# Fitting a nanobody to a site that is both charged and greasy

How does a binder cover a greasy patch when charged groups sit right beside it? Nonpolar side chains favor burial, while charged and polar ones give up their water at a cost unless they find new partners. Our target, a plasmid stabilization protein from an unclassified Devosia, presents both kinds along a helix and a neighboring strand.

Here is the target: MRWSREATKNLVELEAFLARNRPPAAARAAQIILEGVRQLRTFPASGRPADDTIDGTRDLIVPFGDGGYDIRYVLIDDDVVINAIRHTRQAGF

And here is the starting nanobody: EVQLVESGGGLVQAGESLRLSCAASGSIFGIESMGWYRQPPGKQREGVAAITSGGLEMYAESVKGRFAISKANAKNTVYLQMNSLRPEDTAVYYCKVELEDSEYWGQGTQVTVSS

Co-folded model of the target and the binder:
């Protein structure tokens, strides 16, 4: 399992945003995102195939509060690459 | 230290249902996920389903739509509802609990599905 530079940046930015606005939520959001990512080692096909891509791209939706986070990853031959993370109310990738 | 007690296994006919349960006790604060693995005869142990502390449910492809995982909040108990059972679901089913730096496994419960 690998993380892209974009996904790493996304997590840092999401955590920083929450830390400014809802400090207790920042650590919790990071925790539940990482719990979901760890489970992809065992359940790599759990995300839904992405409608707007072609080659094994999937979206895993992690609930949090009234919304959640979309973990976009690629699954090729049991290899998982975490490509992006966004809040579910954020448009597109 | 965490102790796990699985129950609900047994012998059933294809198409029937079973419900597994796993109760966690001991040092249970900080559980990050609870789930089920199975070991079919002559095969390696494989993941079946898990539920995270955030409520994310995850399933193996072979059981999606037939199995449902759930958690009883106050009891630290996870359930696996297994519907439309098939002979290939025959396995020893193990409960797994993960904490930040450790994991614990149940002793396993046999599920046998006859044709």
């Amino acid at each position: 399992m690998r993380w892209s530079r974009e996904a790493t940046k996304n997590l840092v930015e999401l955590e920083a945003f929450l830390a400014r606005n809802r400090p207790p939520a920042a650590a919790r959001a990071a925790q539940i995102i990482l719990e979901g990512v760890r489970q992809l080692r065992t359940f790599p096909a759990s995300g839904r195939p992405a409608d707007d891509t072609i080659d094994g791209t999937r979206d895993l939706i992690v609930p949090f509060g009234d919304g959640g986070y979309d973990i976009r990853y690629v699954l090729i031959d049991d290899d998982v690459v975490i490509n992006a993370i966004r809040h579910t109310r954020q448009a597109g990738f | 230290e965490v102790q796990l007690v699985e129950s609900g296994g047994g012998l059933v006919q294809a198409g029937e249902s079973l419900r597994l349960s796993c109760a966690a006790s001991g040092s249970i604060f900080g559980i990050e996920s609870m789930g089920w693995y199975r070991q079919p005869p002559g095969k390696q142990r494989e993941g079946v389903a898990a539920i995270t502390s955030g409520g994310l449910e995850m399933y193996a492809e072979s059981v999606k739509g037939r199995f449902a995982i759930s958690k009883a909040n106050a009891k630290n108990t996870v359930y696996l509802q297994m519907n439309s059972l098939r002979p290939e679901d025959t396995a020893v089913y193990y409960c797994k609990v993960e904490l930040e730096d450790s994991e614990y496994w149940g002793q396993g419960t046999q599920v046998t599905v006859s044709s």

Every structure and change in binding described here is a computational prediction, with no experimental observation behind it. Residues are numbered sequentially along each chain, not by an antibody scheme.

At the start, the binder's CDR2 reaches from the target's charged Arg28 and Glu35 to its nonpolar Phe43 and Leu60, with further contacts from CDR1, CDR3 and the framework. Each trial makes one swap in the working design, our best so far, and is compared with it. A swap is carried forward only if it ranks better.

## 1. L56V

We begin in CDR2 with L56V, which ranks about the same. The binder's Leu56 rests against Leu60 and Pro63 on the target's strand. The shorter valine meets the target's Val62 instead, and the binder's Gly54 gains a backbone hydrogen bond to the target's Glu35. The new contacts seem to offset the old, and leucine stays.

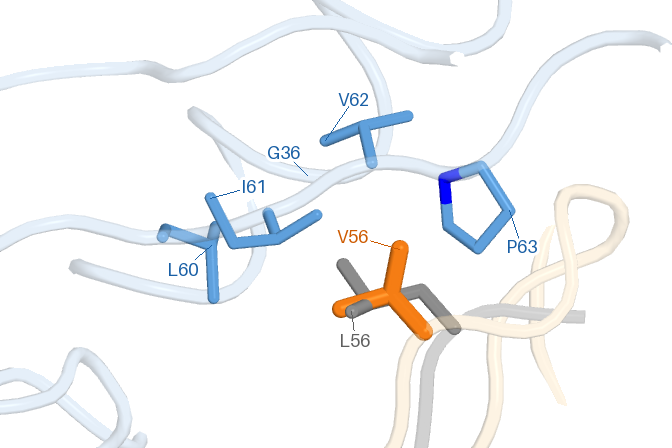
L56V near the target's Leu60, Val62 and Pro63, with the old side chain gray, the new one orange and target residues blue. Here and below, any dashes link polar atoms that lie close in one sampled model; a bond that most other predictions lack is treated as absent in the text.

## 2. L56F

With L56F, the design ranks far worse. Leucine lies against the target's strand, but the phenylalanine variant has no reliably predicted pose, so there are no new contacts to inspect. A rigid ring may be too bulky here.

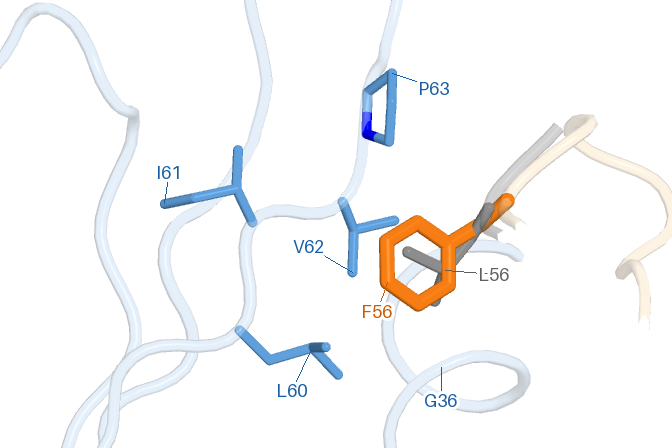
L56F beside the target's Leu60, Val62 and Pro63.

## 3. L56Q

L56Q ranks worse. Glutamine keeps leucine's contact with the target's Leu60, loses Pro63, and adds a hydrogen bond to the backbone of the target's Ile61. That bond apparently does not repay the cost of bringing a polar amide onto a nonpolar surface.

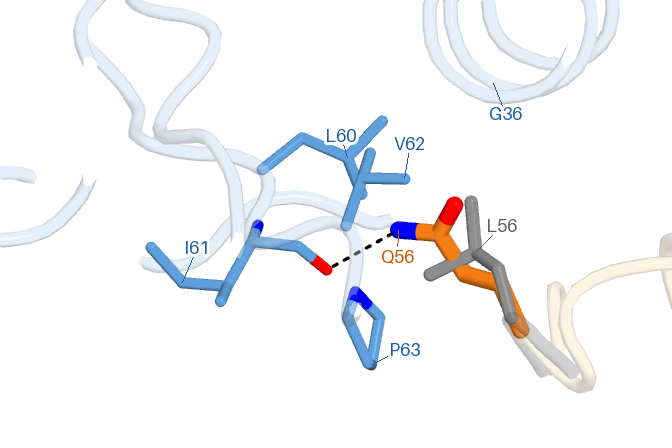
L56Q with the target's Leu60, Ile61 and Pro63.

## 4. E32D

In CDR1, E32D leaves the ranking essentially unchanged. The binder's Glu32 forms a salt bridge with the target's Arg38 while lying against the target's Glu35, which shares its negative charge. Aspartate, one carbon shorter, preserves both the attraction and the repulsion. We keep glutamate.

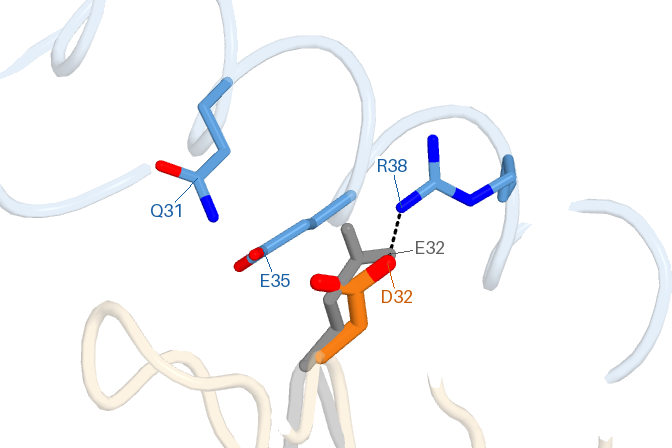
E32D near the target's Gln31, Glu35 and Arg38.

## 5. S53R

Back in CDR2, S53R ranks worse. The binder's Ser53 uses both backbone and side chain to hydrogen-bond with the target's Arg28 and Glu35. Arginine trades that network for a salt bridge to Glu35, while the binder's Thr52 picks up contact with the target's Gln39. A flexible charge pair seems to be worth less than serine's compact arrangement.

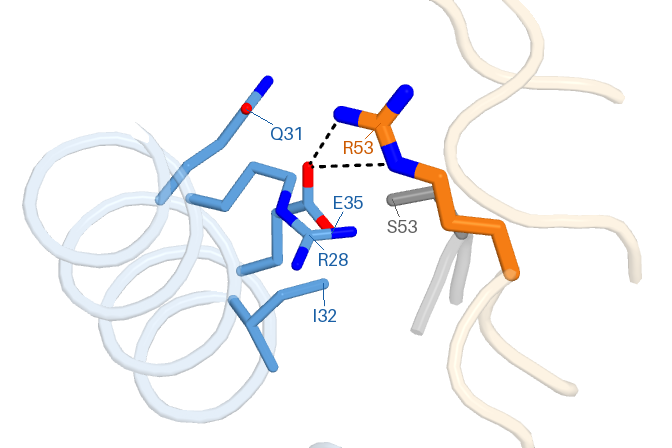
S53R facing the target's Arg28 and Glu35.

## 6. T52S

Next door, T52S gives a design that ranks worse. The binder's Thr52 sits against the target's Glu35, whereas serine only grazes it. Both side chains carry a hydroxyl, so threonine's methyl group probably supplies the close fit.

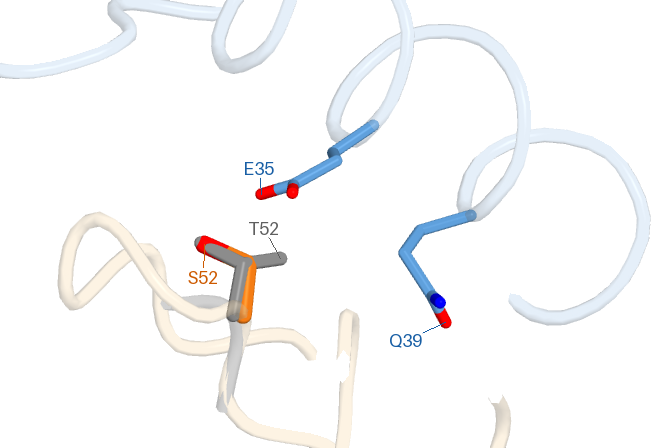
T52S with the target's Glu35 and Gln39.

## 7. T52K

T52K ranks far worse. We might expect lysine to turn threonine's contact with the target's Glu35 into a salt bridge, but the variant cannot be placed with confidence. Perhaps the space suits threonine's compact shape and cannot hold a long, charged chain.

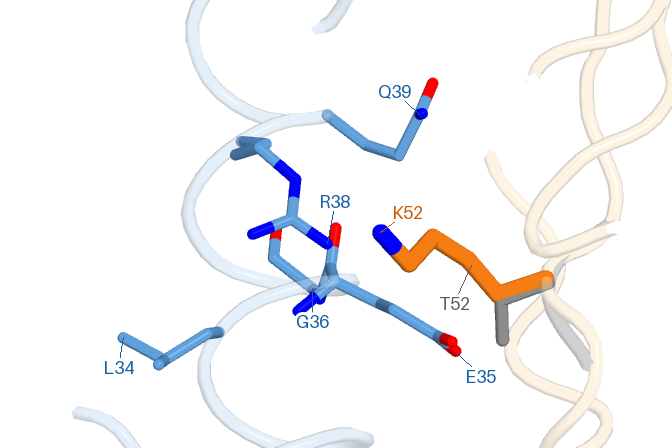
T52K laid onto the earlier design's pose, near the target's Glu35, Arg38 and Gln39.

## 8. E98S

Over in CDR3, E98S ranks about level with the working design. The binder's Glu98 hydrogen-bonds to the target's Gln39, while serine makes no lasting contact. That bond appears to contribute little, possibly because water is an equally good partner. Glutamate remains.

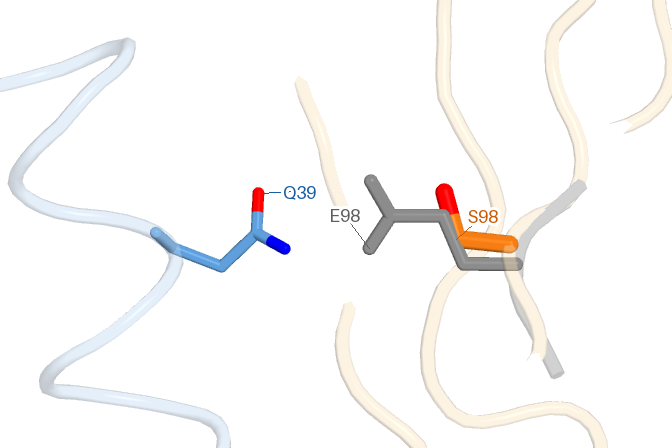
E98S and the target's Gln39.

## 9. G54R

The CDR2 swap G54R ranks far worse. The binder's Gly54 only brushes the target's Arg28, Ile32, Glu35 and Pro63. Arginine reaches the target's Ile32 and Phe64 but brings its positive charge close to Arg28. Elsewhere, the binder's Glu32 gains a hydrogen bond to the target's Gln31, and the binder's Met58 loses touch with the target's Leu40. Repulsion and crowding plausibly outweigh the added contacts.

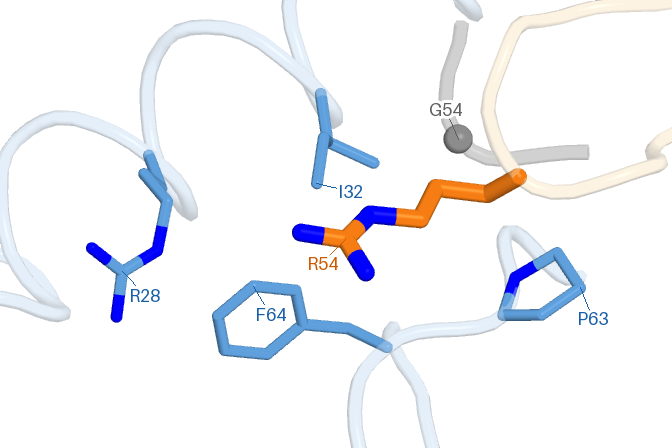
G54R among the target's Arg28, Ile32, Pro63 and Phe64.

## 10. L56K

When we make L56K, the design ranks far worse. Leucine's contacts with the target's Leu60 and Pro63 give way to an uncertain pose. A likely reason is that lysine's charge would have to shed water against a nonpolar strand, with little in return.

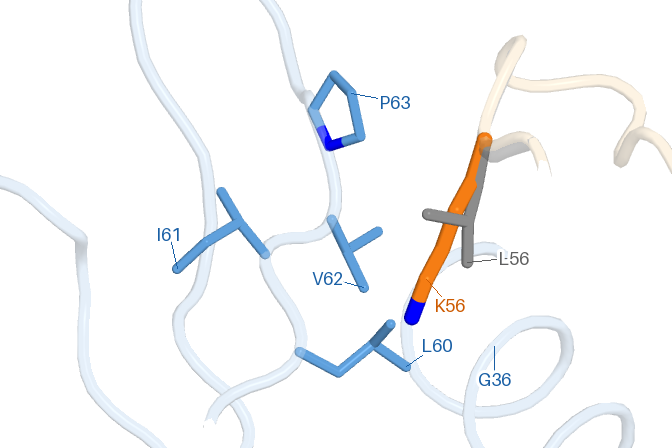
L56K laid onto the earlier design's pose, beside the target's Leu60 and Pro63.

## 11. S53A

S53A ranks worse. Alanine makes only glancing contact with the target's Arg28, and serine's hydrogen bonds to Arg28 and Glu35 disappear, including those from the binder's backbone. This suggests that the hydroxyl both bonds to the target and holds the loop in position.

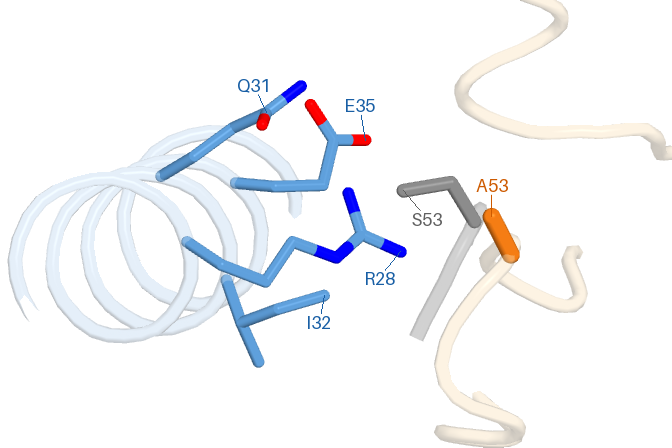
S53A near the target's Arg28 and Glu35.

## 12. S53G

The swap S53G ranks worse as well. Where serine bonds to the target's Arg28 and Glu35, glycine keeps no consistent contact. With arginine, alanine and glycine all falling short, the position seems to need a short side chain that can also hydrogen-bond.

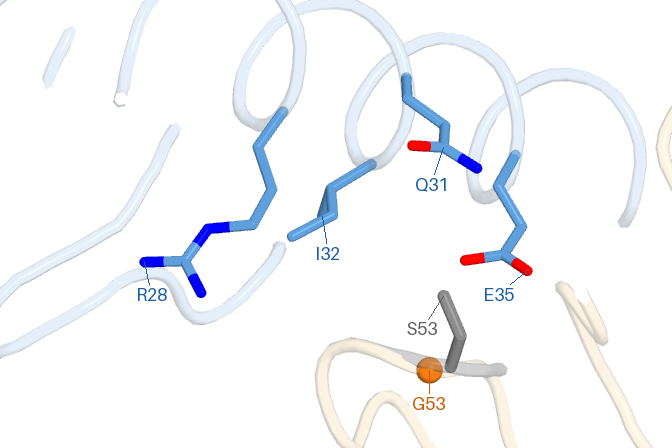
S53G with the target's Arg28, Gln31, Ile32 and Glu35.

## 13. E32I

E32I makes no real difference to the ranking. Isoleucine lies against the target's Glu35 and Arg38, giving up glutamate's salt bridge to Arg38 but also escaping the repulsion from Glu35. The two effects may roughly cancel, and the working design keeps glutamate.

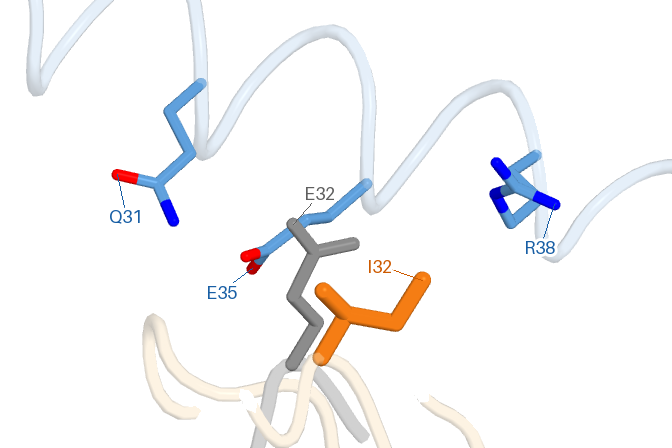
E32I beside the target's Glu35 and Arg38.

## 14. M58K

At the end of CDR2, M58K ranks far worse. The binder's Met58 nestles among the target's Gln39, Leu40, Phe43, Ser46 and Leu60; with lysine, no dependable pose emerges. Both side chains are long and flexible, so burying a charge is the probable difficulty.

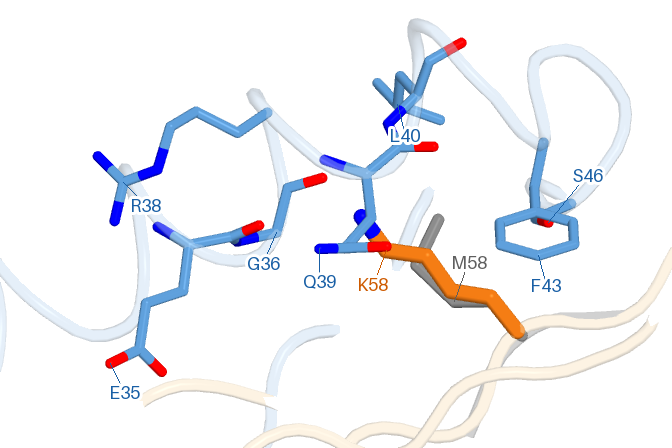
M58K laid onto the earlier design's pose, near the target's Gln39, Leu40 and Phe43.

## 15. S33A

In CDR1, S33A ranks better and joins the working design. The binder's Ser33 hydrogen-bonds to the target's Gln39, which alanine touches only lightly. The contacts alone do not explain the gain. One possibility is that stripping water from this hydroxyl costs more than its bond returns.

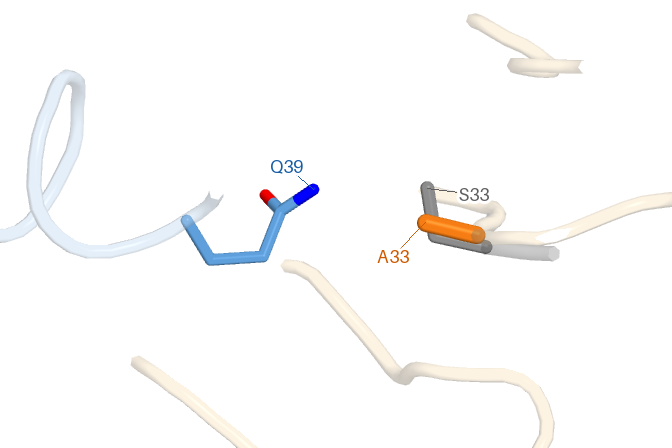
S33A next to the target's Gln39.

## 16. M58F

M58F ranks better, so the working design now carries it along with S33A. Like methionine, phenylalanine contacts the target's Gln39, Phe43, Ser46 and Leu60, but it exchanges Leu40 for Gly36. The binder's Leu56 also loses contact with the target's Pro63. A flat, rigid ring may fill this hollow more snugly, using the space that the target's glycine leaves open and gaining an aromatic neighbor in Phe43.

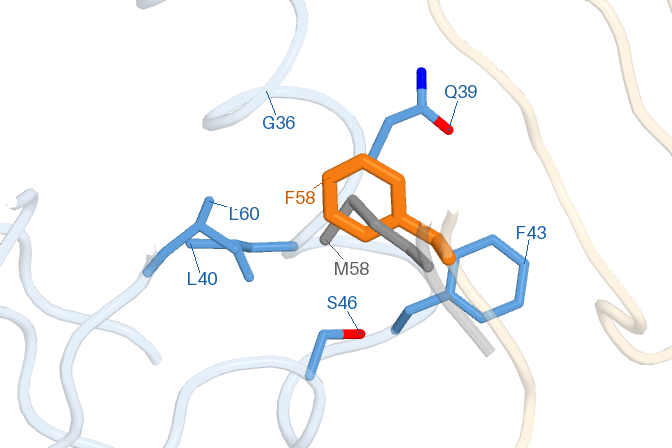
M58F among the target's Gly36, Gln39, Leu40, Phe43, Ser46 and Leu60.

## 17. L56F

On this updated design, L56F ranks far worse. The binder's Leu56 now rests on the target's Leu60 alone, and phenylalanine leaves it for Val62 and Pro63. Valine also moved off Leu60, without an evident penalty, so the ring's bulk is a likelier cause than that lost contact.

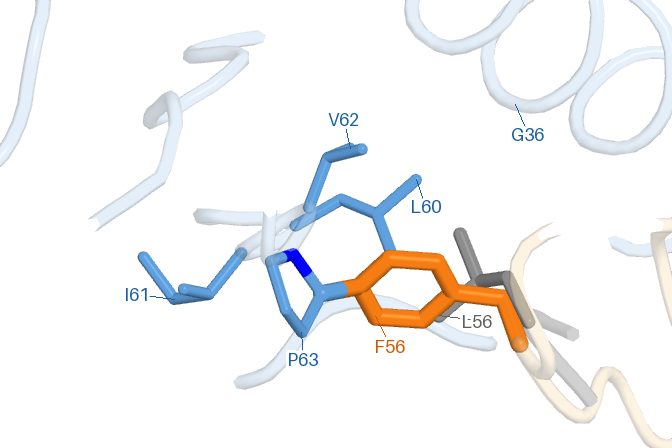
L56F with the target's Leu60, Val62 and Pro63.

## 18. L56D

With L56D, the result ranks far worse. In place of leucine's contact with the target's Leu60, we have a complex too uncertain to interpret. Both signs of charge have now fared badly here, which points to the cost of burying either one against the strand.

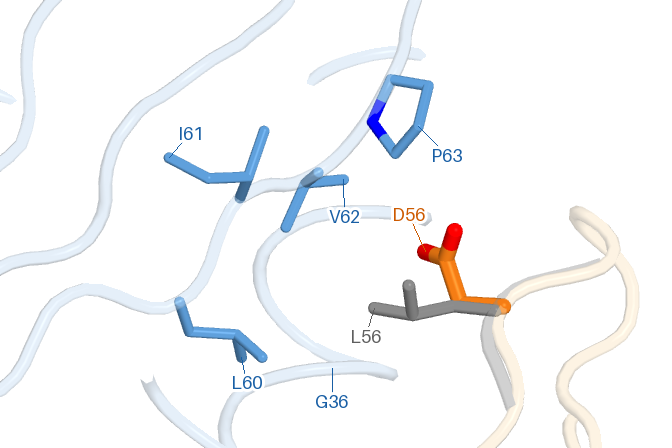
L56D laid onto the earlier design's pose, near the target's Leu60, Val62 and Pro63.

## 19. F58Y

F58Y ranks far worse. The binder's Phe58 fits among the target's Gly36, Gln39, Phe43, Ser46 and Leu60, yet the tyrosine variant finds no trustworthy placement. The only difference is a hydroxyl at the ring's tip, which presumably lacks room or a hydrogen-bonding partner.

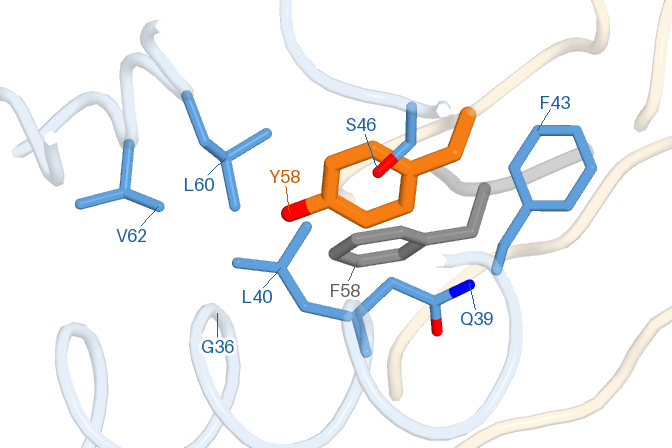
F58Y with the target's Gly36, Phe43, Ser46 and Leu60.

## What this target wants from a binder

The best design overall carries S33A and M58F. It ranks better than the starting nanobody, and its interface is predicted with confidence.

Here is its sequence: EVQLVESGGGLVQAGESLRLSCAASGSIFGIEAMGWYRQPPGKQREGVAAITSGGLEFYAESVKGRFAISKANAKNTVYLQMNSLRPEDTAVYYCKVELEDSEYWGQGTQVTVSS

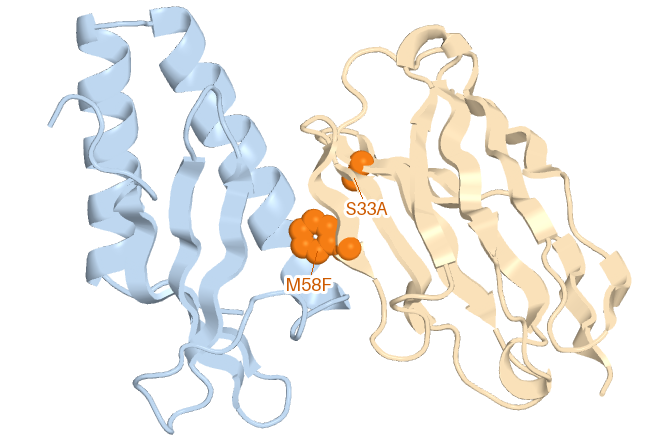
The whole final complex, with the target pale blue, the binder pale orange and the side chains that differ from the start as orange spheres.

The predictions favor an interface carried by CDR2. Binder position 58 wants a nonpolar side chain between the target's helix and strand, with phenylalanine the best of those tried. Position 56 wants a modest aliphatic one, leucine or valine. Facing the charged part of the helix, the binder does best with compact residues: Thr52 for close packing, Ser53 for hydrogen bonds to the target's Arg28 and Glu35, and Gly54, though only arginine was tried in its place.

Around this core, the binder's Tyr37, Ala50 and Glu61 meet the target's Thr42, Phe43 and Ala45, respectively, but their importance is untested. Alanine is favored over serine at binder position 33, while positions 32 and 98 tolerate the swaps tried.

The predictions argue against lysine or tyrosine at binder position 58, against polar, charged or aromatic side chains at 56, and against long, positive ones at 52 through 54. On this target, they favor a close fit and matching polarity over simply adding a hydrogen bond or salt bridge.